The binder covers a largely hydrophobic surface of an AIM24 family protein from Flavobacterium, where a helix rich in phenylalanine lies beside a glycine-containing strand and nearby loops. All structures and outcomes here are computed predictions that have not been tested in the laboratory.

Target sequence: MESGSDQLLNDLTLKCTAGRTRIATPSGEKAIEYLDKGESVLAFSSKVESGRIELSSSETKVTFSGGTQGRSNALYITLGYKQEIICTLDQPFLLINGKYTTGSQLRPGTELVDEKGDPVVVSSISMGTYQGMINNISVGDFNFTSPDGHLLLAQGVIIGDFVFQLFFDSLPGNLKE

Starting binder, 79 residues: SPYGDNYYEIVLNLKKRASDRVVRFFKRIVSKVLGDPIIEVERLRNSTIFWVYVRKSVILESSVQAYAEFFYEIVEAIA

The two are predicted to dock like this:
Amino acid sequence: MESGSDQLLNDLTLKCTAGRTRIATPSGEKAIEYLDKGESVLAFSSKVESGRIELSSSETKVTFSGGTQGRSNALYITLGYKQEIICTLDQPFLLINGKYTTGSQLRPGTELVDEKGDPVVVSSISMGTYQGMINNISVGDFNFTSPDGHLLLAQGVIIGDFVFQLFFDSLPGNLKE
Amino acid sequence: SPYGDNYYEIVLNLKKRASDRVVRFFKRIVSKVLGDPIIEVERLRNSTIFWVYVRKSVILESSVQAYAEFFYEIVEAIA
Repeated sequence: MESGSDQLLNDLTLKCTAGRTRIATPSGEKAIEYLDKGESVLAFSSKVESGRIELSSSETKVTFSGGTQGRSNALYITLGYKQEIICTLDQPFLLINGKYTTGSQLRPGTELVDEKGDPVVVSSISMGTYQGMINNISVGDFNFTSPDGHLLLAQGVIIGDFVFQLFFDSLPGNLKE
Repeated sequence: SPYGDNYYEIVLNLKKRASDRVVRFFKRIVSKVLGDPIIEVERLRNSTIFWVYVRKSVILESSVQAYAEFFYEIVEAIA
């Protein structure tokens, strides 16, 4: 395997999450590194109704799957007692108030959202060097107009897909935290 | 490729003359994703050609075509 990425310390933000990240599918869950274009995953939409998050989901196809490798700066985020997500700094997350933020803005005590719309508390965050594959997937249309249908369930919390990540800055200000 | 055997070449031929805004967006996004590739752009009256040279150590060989198709669709959508 070509692992010369140690010489390519990359200051650029790598997109998405570590390859072992578990993504919800119609039949259960699967590590992101094994999700190929055309495979089915669950895609979510979110809205705030009467002060509460309501999620809806549908089976959709992966429209892009790709990976990069090497050394990168990554966030190590502990959720609740035992769950962990490893992601890049610009990974989008759904907040319990219905807005979106990136991994770099998370703090201990921040409330993320599970598949039922219930809070999941960030218990710790650290930054470190990650050596390995970073995988990116997208679902649905590449013409990003809103987060709806571009949300995935990863390690038990709602996150944005690769297209959402690339267009995060285009979100209306009232949807960003 | 013109930059040697350590690079993959991705060539995207947009059937529209890309604006400065589209070219800057393309360069920014592709560089963030593919680890500072060499990007060359030729704008013609009715087309725009993007050449992207990415080190083989950065992307999986199996991903090259996927990234090519993805970036084409992204730039097509915003152009």

The binder's first helix meets target Phe162, Leu166 and Phe167. Its second helix sets Phe70 among target Phe64, Phe142, Phe162, Val163 and Leu166, and the preceding loop pairs with the backbone of target Gln69. This binder is the initial working design, the best so far, which each new design modifies and is compared with. All edits are in the binder.

Predicted binding after changing phenylalanine 25 and valine 33 both to tyrosine is greatly reduced. Phe25 originally rests on target Phe167, and Val33 on target Lys15 and Phe162. The variant cannot be placed reliably, so crowding by the larger, more polar side chains is only a possible cause.

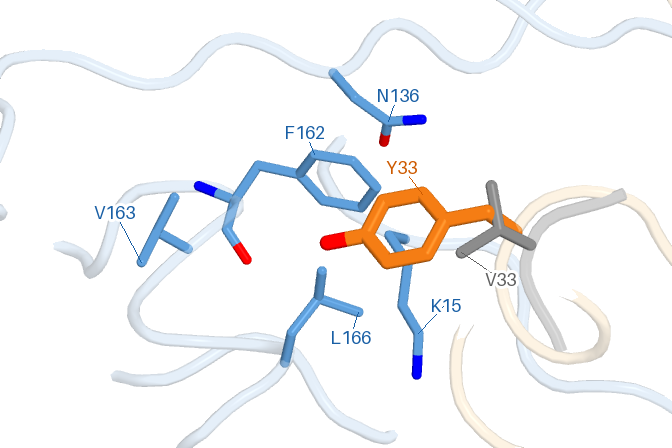
Valine 33 to tyrosine, overlaid on the earlier pose, with the old side chain gray, the new one orange, and target residues including Lys15, Phe162 and Leu166 blue. Here and below, any dashes link polar atoms that lie close in one sampled model; only those that persist from model to model count as bonds in the text.

The design with lysine 32 to tyrosine and phenylalanine 70 to tryptophan is predicted to bind more weakly than the working design. Tyr32 removes a like-charge pairing with target Lys15 and hydrogen-bonds to target Asp90. However, Trp70 loses target Val163, and its helix loses target Gly66, Asn143 and Phe167, suggesting that the larger ring fits poorly.

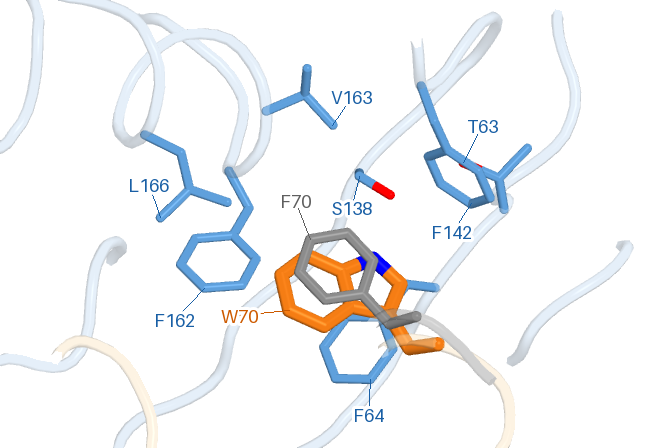
Phenylalanine 70 to tryptophan, among target Phe64, Phe142, Phe162 and Leu166.

When introduced together, glutamate 69 to phenylalanine and glutamate 73 to aspartate impair predicted binding. Asp73 still meets target Phe142, but Phe69 gives up the salt bridge to target Lys37 and finds no lasting partner. The missing charge pair may contribute, although neither edit is tested alone.

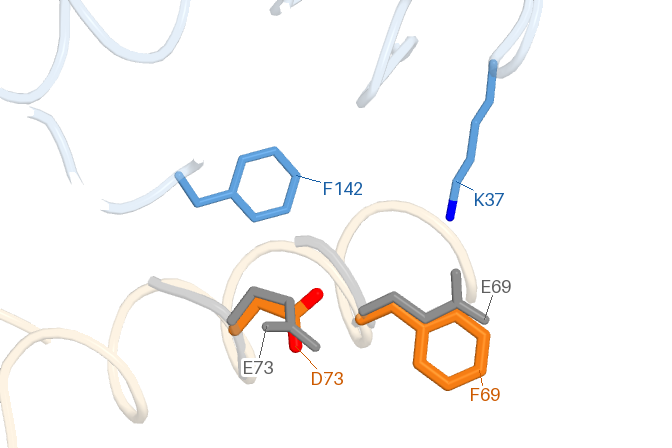
Glutamate 69 to phenylalanine and glutamate 73 to aspartate, beside target Lys37 and Phe142.

Modelled binding after lysine 32 to threonine and leucine 60 to phenylalanine is reduced. Thr32 stays against target Lys15 without the like charge, while Phe60 keeps target Met133 and adds target Gln69. These apparently harmless changes do not explain the decline.

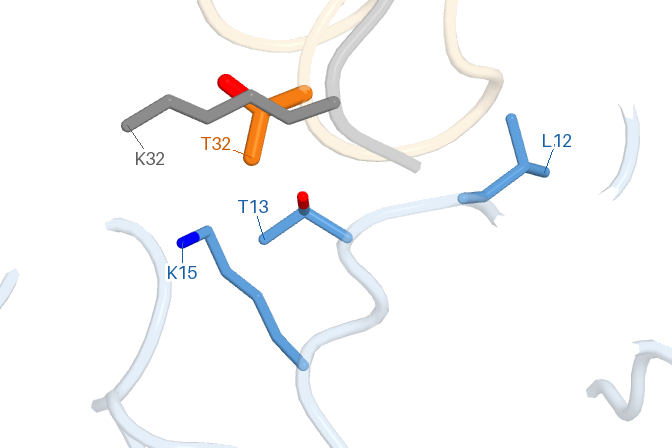
Lysine 32 to threonine, near target Leu12, Thr13 and Lys15.

The design with serine 63 to aspartate and glutamate 76 to lysine is expected to bind far more strongly. Asp63 keeps the serine's hydrogen bond to the backbone of target Gly67, where a carboxylate may be a better acceptor. Lys76, like the glutamate before it, has no stable target partner. Binder Lys32 leaves the like charge of target Lys15 and joins binder Val33 on target Leu166, while binder Ala66 loses target Phe64. The credit cannot be divided, and both edits enter the working design.

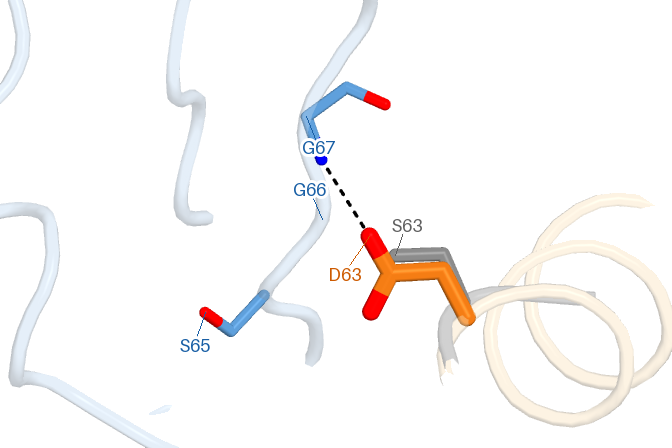
Serine 63 to aspartate, beside target Ser65, Gly66 and Gly67.

In this binder, valine 58 to glycine and aspartate 63 to tyrosine severely impair predicted binding. Gly58 loses the backbone hydrogen bond to target Gln69 and only grazes target Thr68. Tyr63 lies along target Ser65 to Gly67 without the aspartate's hydrogen bond, and the binder shifts. Two polar anchors on this strand disappear together, plausibly through added flexibility and bulk.

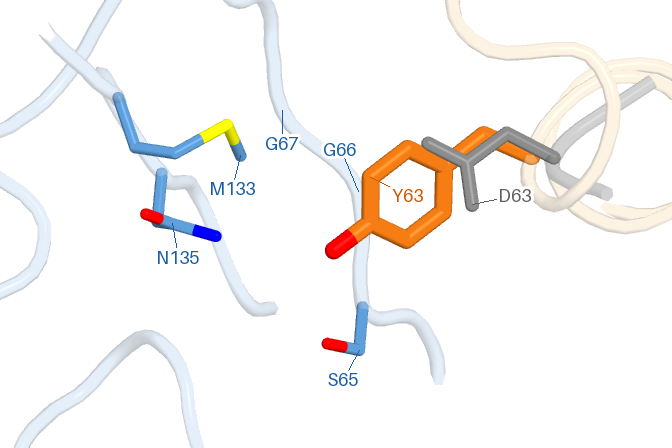
Aspartate 63 to tyrosine near target Ser65, Gly66 and Gly67, with the old binder overlaid on the new pose.

Computed binding after phenylalanine 25 to leucine and valine 58 to phenylalanine is reduced. Leu25 no longer holds target Phe167. Phe58 preserves the backbone bond to target Gln69 but lacks the valine's contact with target Thr68, and binder Lys32 comes off target Leu166. Either edit could be responsible.

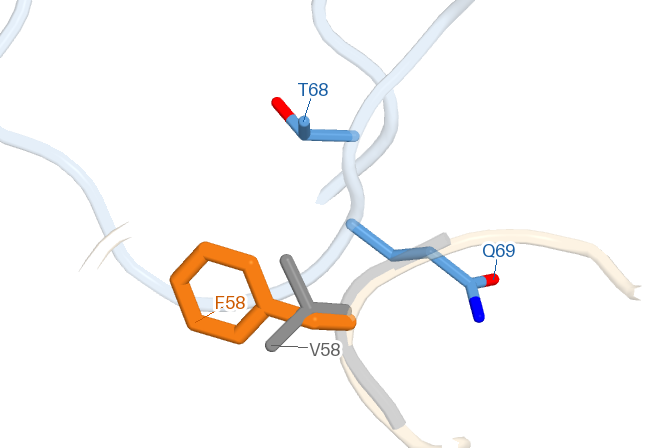
Valine 58 to phenylalanine, beside target Thr68 and Gln69.

The design with valine 33 to alanine and valine 52 to isoleucine is predicted to bind more strongly. Ala33 retains target Phe162 and Leu166, while position 52 stays off the interface. Binder Ile29 gains target Phe167, and binder Lys32 gains a hydrogen bond to the backbone of target Leu166 and a salt bridge to target Asp169. The smaller alanine may let the helix settle closer, though Ile52 could also contribute. Both edits join the working design.

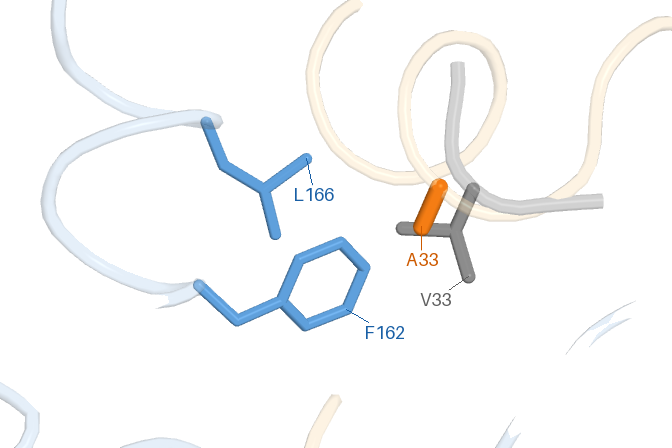
Valine 33 to alanine, against target Phe162 and Leu166.

When introduced next, arginine 28 to valine and valine 58 to phenylalanine have little effect on predicted binding and are not kept. Val28 forfeits a salt bridge to target Asp169. Phe58 here retains both target Thr68 and Gln69, and new hydrogen bonds from the backbone of binder Lys56 and Ile59 to that glutamine may offset the loss.

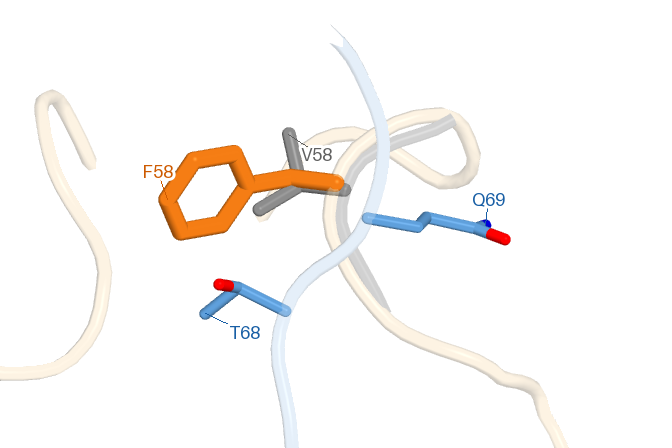
Valine 58 to phenylalanine, with target Thr68 and Gln69.

Predicted binding after leucine 60 to asparagine and phenylalanine 70 to arginine falls sharply. Leu60 had covered target Met133, and Phe70 had filled the target's main hydrophobic cluster. No dependable pose emerges, but burying a charge among those rings is probably costly, and the polar asparagine may add to the penalty.

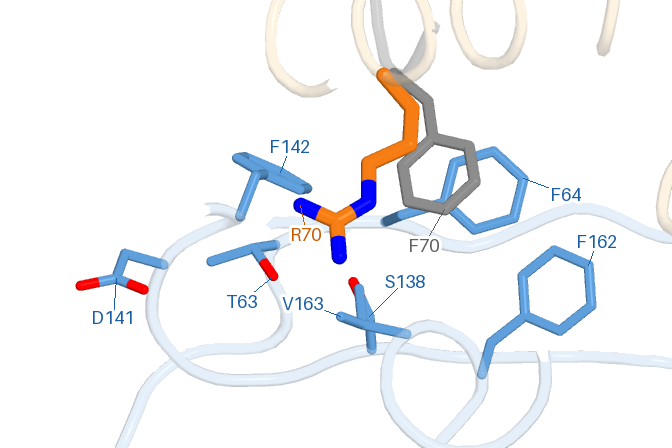
Phenylalanine 70 to arginine, overlaid on the earlier pose among target Phe64, Phe142 and Phe162.

The design with glutamate 69 to aspartate and phenylalanine 70 to leucine is expected to bind on par with the working design, which stays in place. The shorter Asp69 scarcely reaches target Lys37, so that salt bridge appears dispensable here. Leu70 loses target Val163 and Leu166 but keeps target Phe64, Phe142 and Phe162, suggesting that an aliphatic side chain can serve.

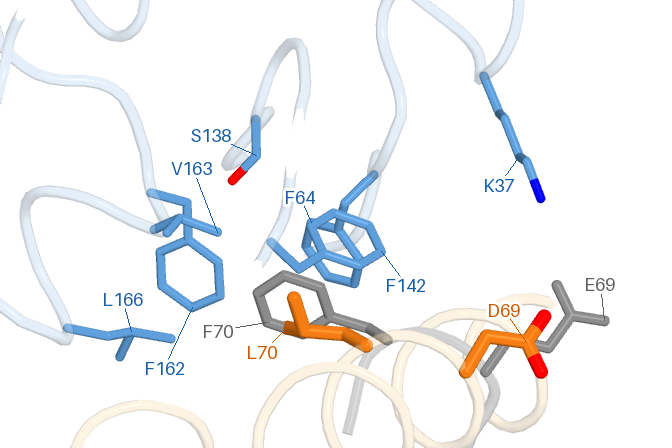
Phenylalanine 70 to leucine and glutamate 69 to aspartate, with target Lys37, Phe64, Phe142 and Phe162.

Together, leucine 60 to tyrosine and tyrosine 67 to methionine impair modelled binding. Tyr60 keeps target Met133 and adds a hydrogen bond to target Gln69. Met67 still touches target Phe64 but loses the tyrosine's packing and hydrogen bond at target Gly67. That loss may outweigh the gain, since a flat ring suits exposed glycine backbone.

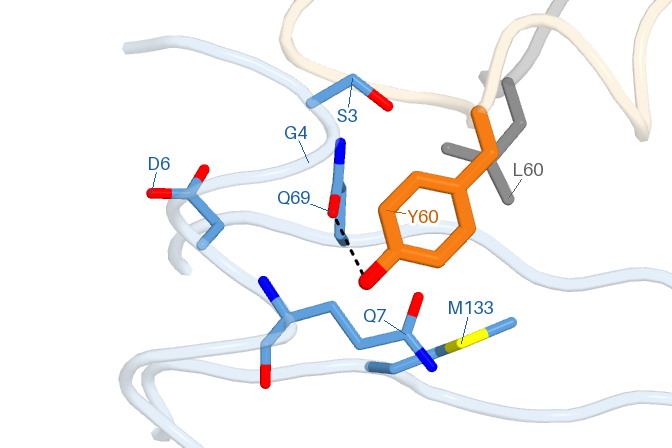
Leucine 60 to tyrosine, near target Gln69 and Met133.

Computed binding after phenylalanine 25 to leucine and arginine 43 to glutamine is essentially unchanged, and neither edit is kept. Leu25 only brushes target Phe167, and position 43 has no persistent target contact in either form. The aromatic contact at position 25 therefore seems to matter little here.

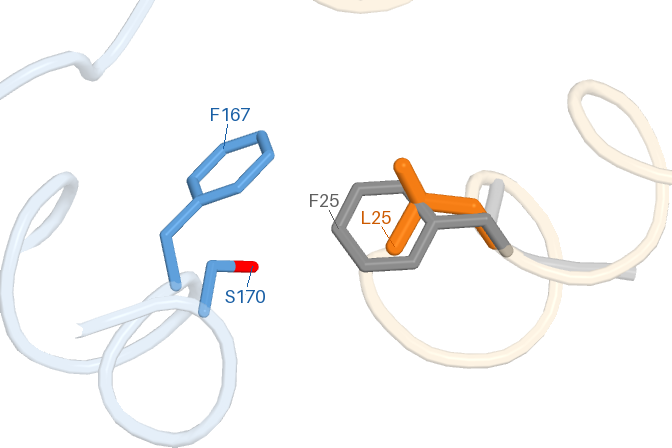
Phenylalanine 25 to leucine, near target Phe167 and Ser170.

The design with alanine 33 to leucine and aspartate 63 to methionine is expected to bind far more weakly. Met63 loses the hydrogen bond to target Gly67. Leu33 still meets target Phe162 and Leu166, but binder Lys32 loses its hold on target Leu166 and Asp169, as though the added bulk props the helix away.

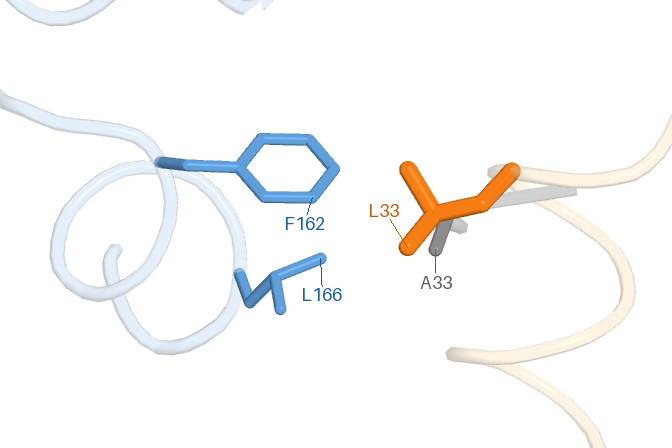
Alanine 33 to leucine, against target Phe162 and Leu166.

When introduced into the working design, alanine 33 to leucine and lysine 56 to leucine greatly impair predicted binding. Leu56 gives up only a faint contact with target Gln69, while Leu33 retains just target Phe162. Binder Lys32 again leaves target Leu166 and Asp169, now pairing with target Asp90. The repeated pattern points to bulk at position 33, without isolating it.

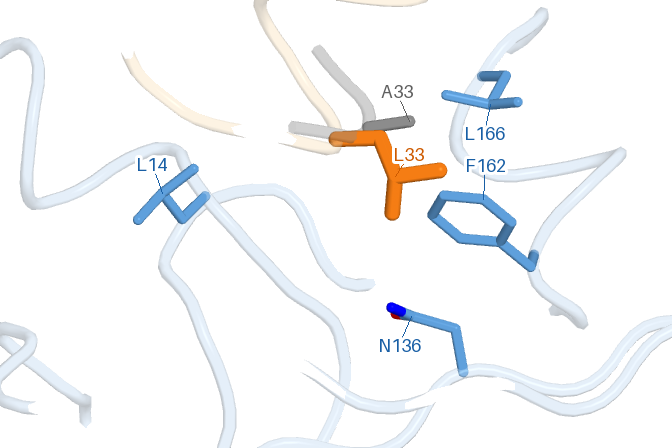
Alanine 33 to leucine, with target Leu14, Asn136, Phe162 and Leu166.

Predicted binding after arginine 21 to glutamate and phenylalanine 25 to leucine is about the same, so the working design stands. Position 21 engages no target residue consistently with either charge, and Leu25 again loosens the contact with target Phe167 at little apparent cost.

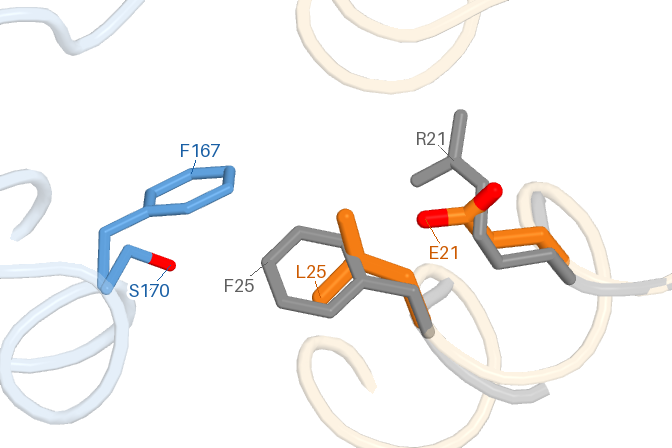
Phenylalanine 25 to leucine and arginine 21 to glutamate, with target Phe167 and Ser170.

The best design overall carries valine 33 to alanine, valine 52 to isoleucine, serine 63 to aspartate and glutamate 76 to lysine, and is predicted to bind far better than the start.

Final sequence: SPYGDNYYEIVLNLKKRASDRVVRFFKRIVSKALGDPIIEVERLRNSTIFWIYVRKSVILESDVQAYAEFFYEIVKAIA

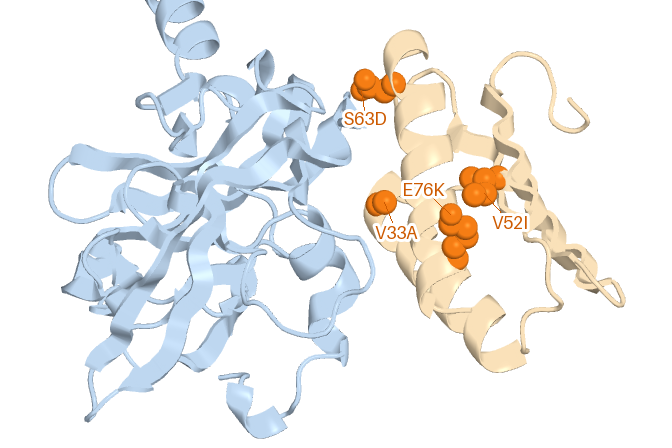
The final complex, with the target pale blue, the binder pale orange and side chains that differ from the start as orange spheres.

The predictions favor a hydrophobic center flanked by hydrogen bonds to the target's backbone. Binder position 70 suits phenylalanine or leucine against target Phe64, Phe142 and Phe162. Position 33 does best as a small alanine, with binder Ile29 on target Leu166 and Phe167 and binder Lys32 reaching target Leu166 and Asp169. Along the strand, the favored arrangement has binder Asp63 and Tyr67 bonded to target Gly67, binder Val58 paired with target Gln69, and binder Leu60 on target Met133.

Binder positions 25 and 69 can tolerate leucine and aspartate, respectively. Although paired edits leave individual effects uncertain, the predictions argue against large side chains at 33, arginine or tryptophan at 70, glycine at 58, replacing the leucine at 60, and bulky residues at 63 that sacrifice its hydrogen bond.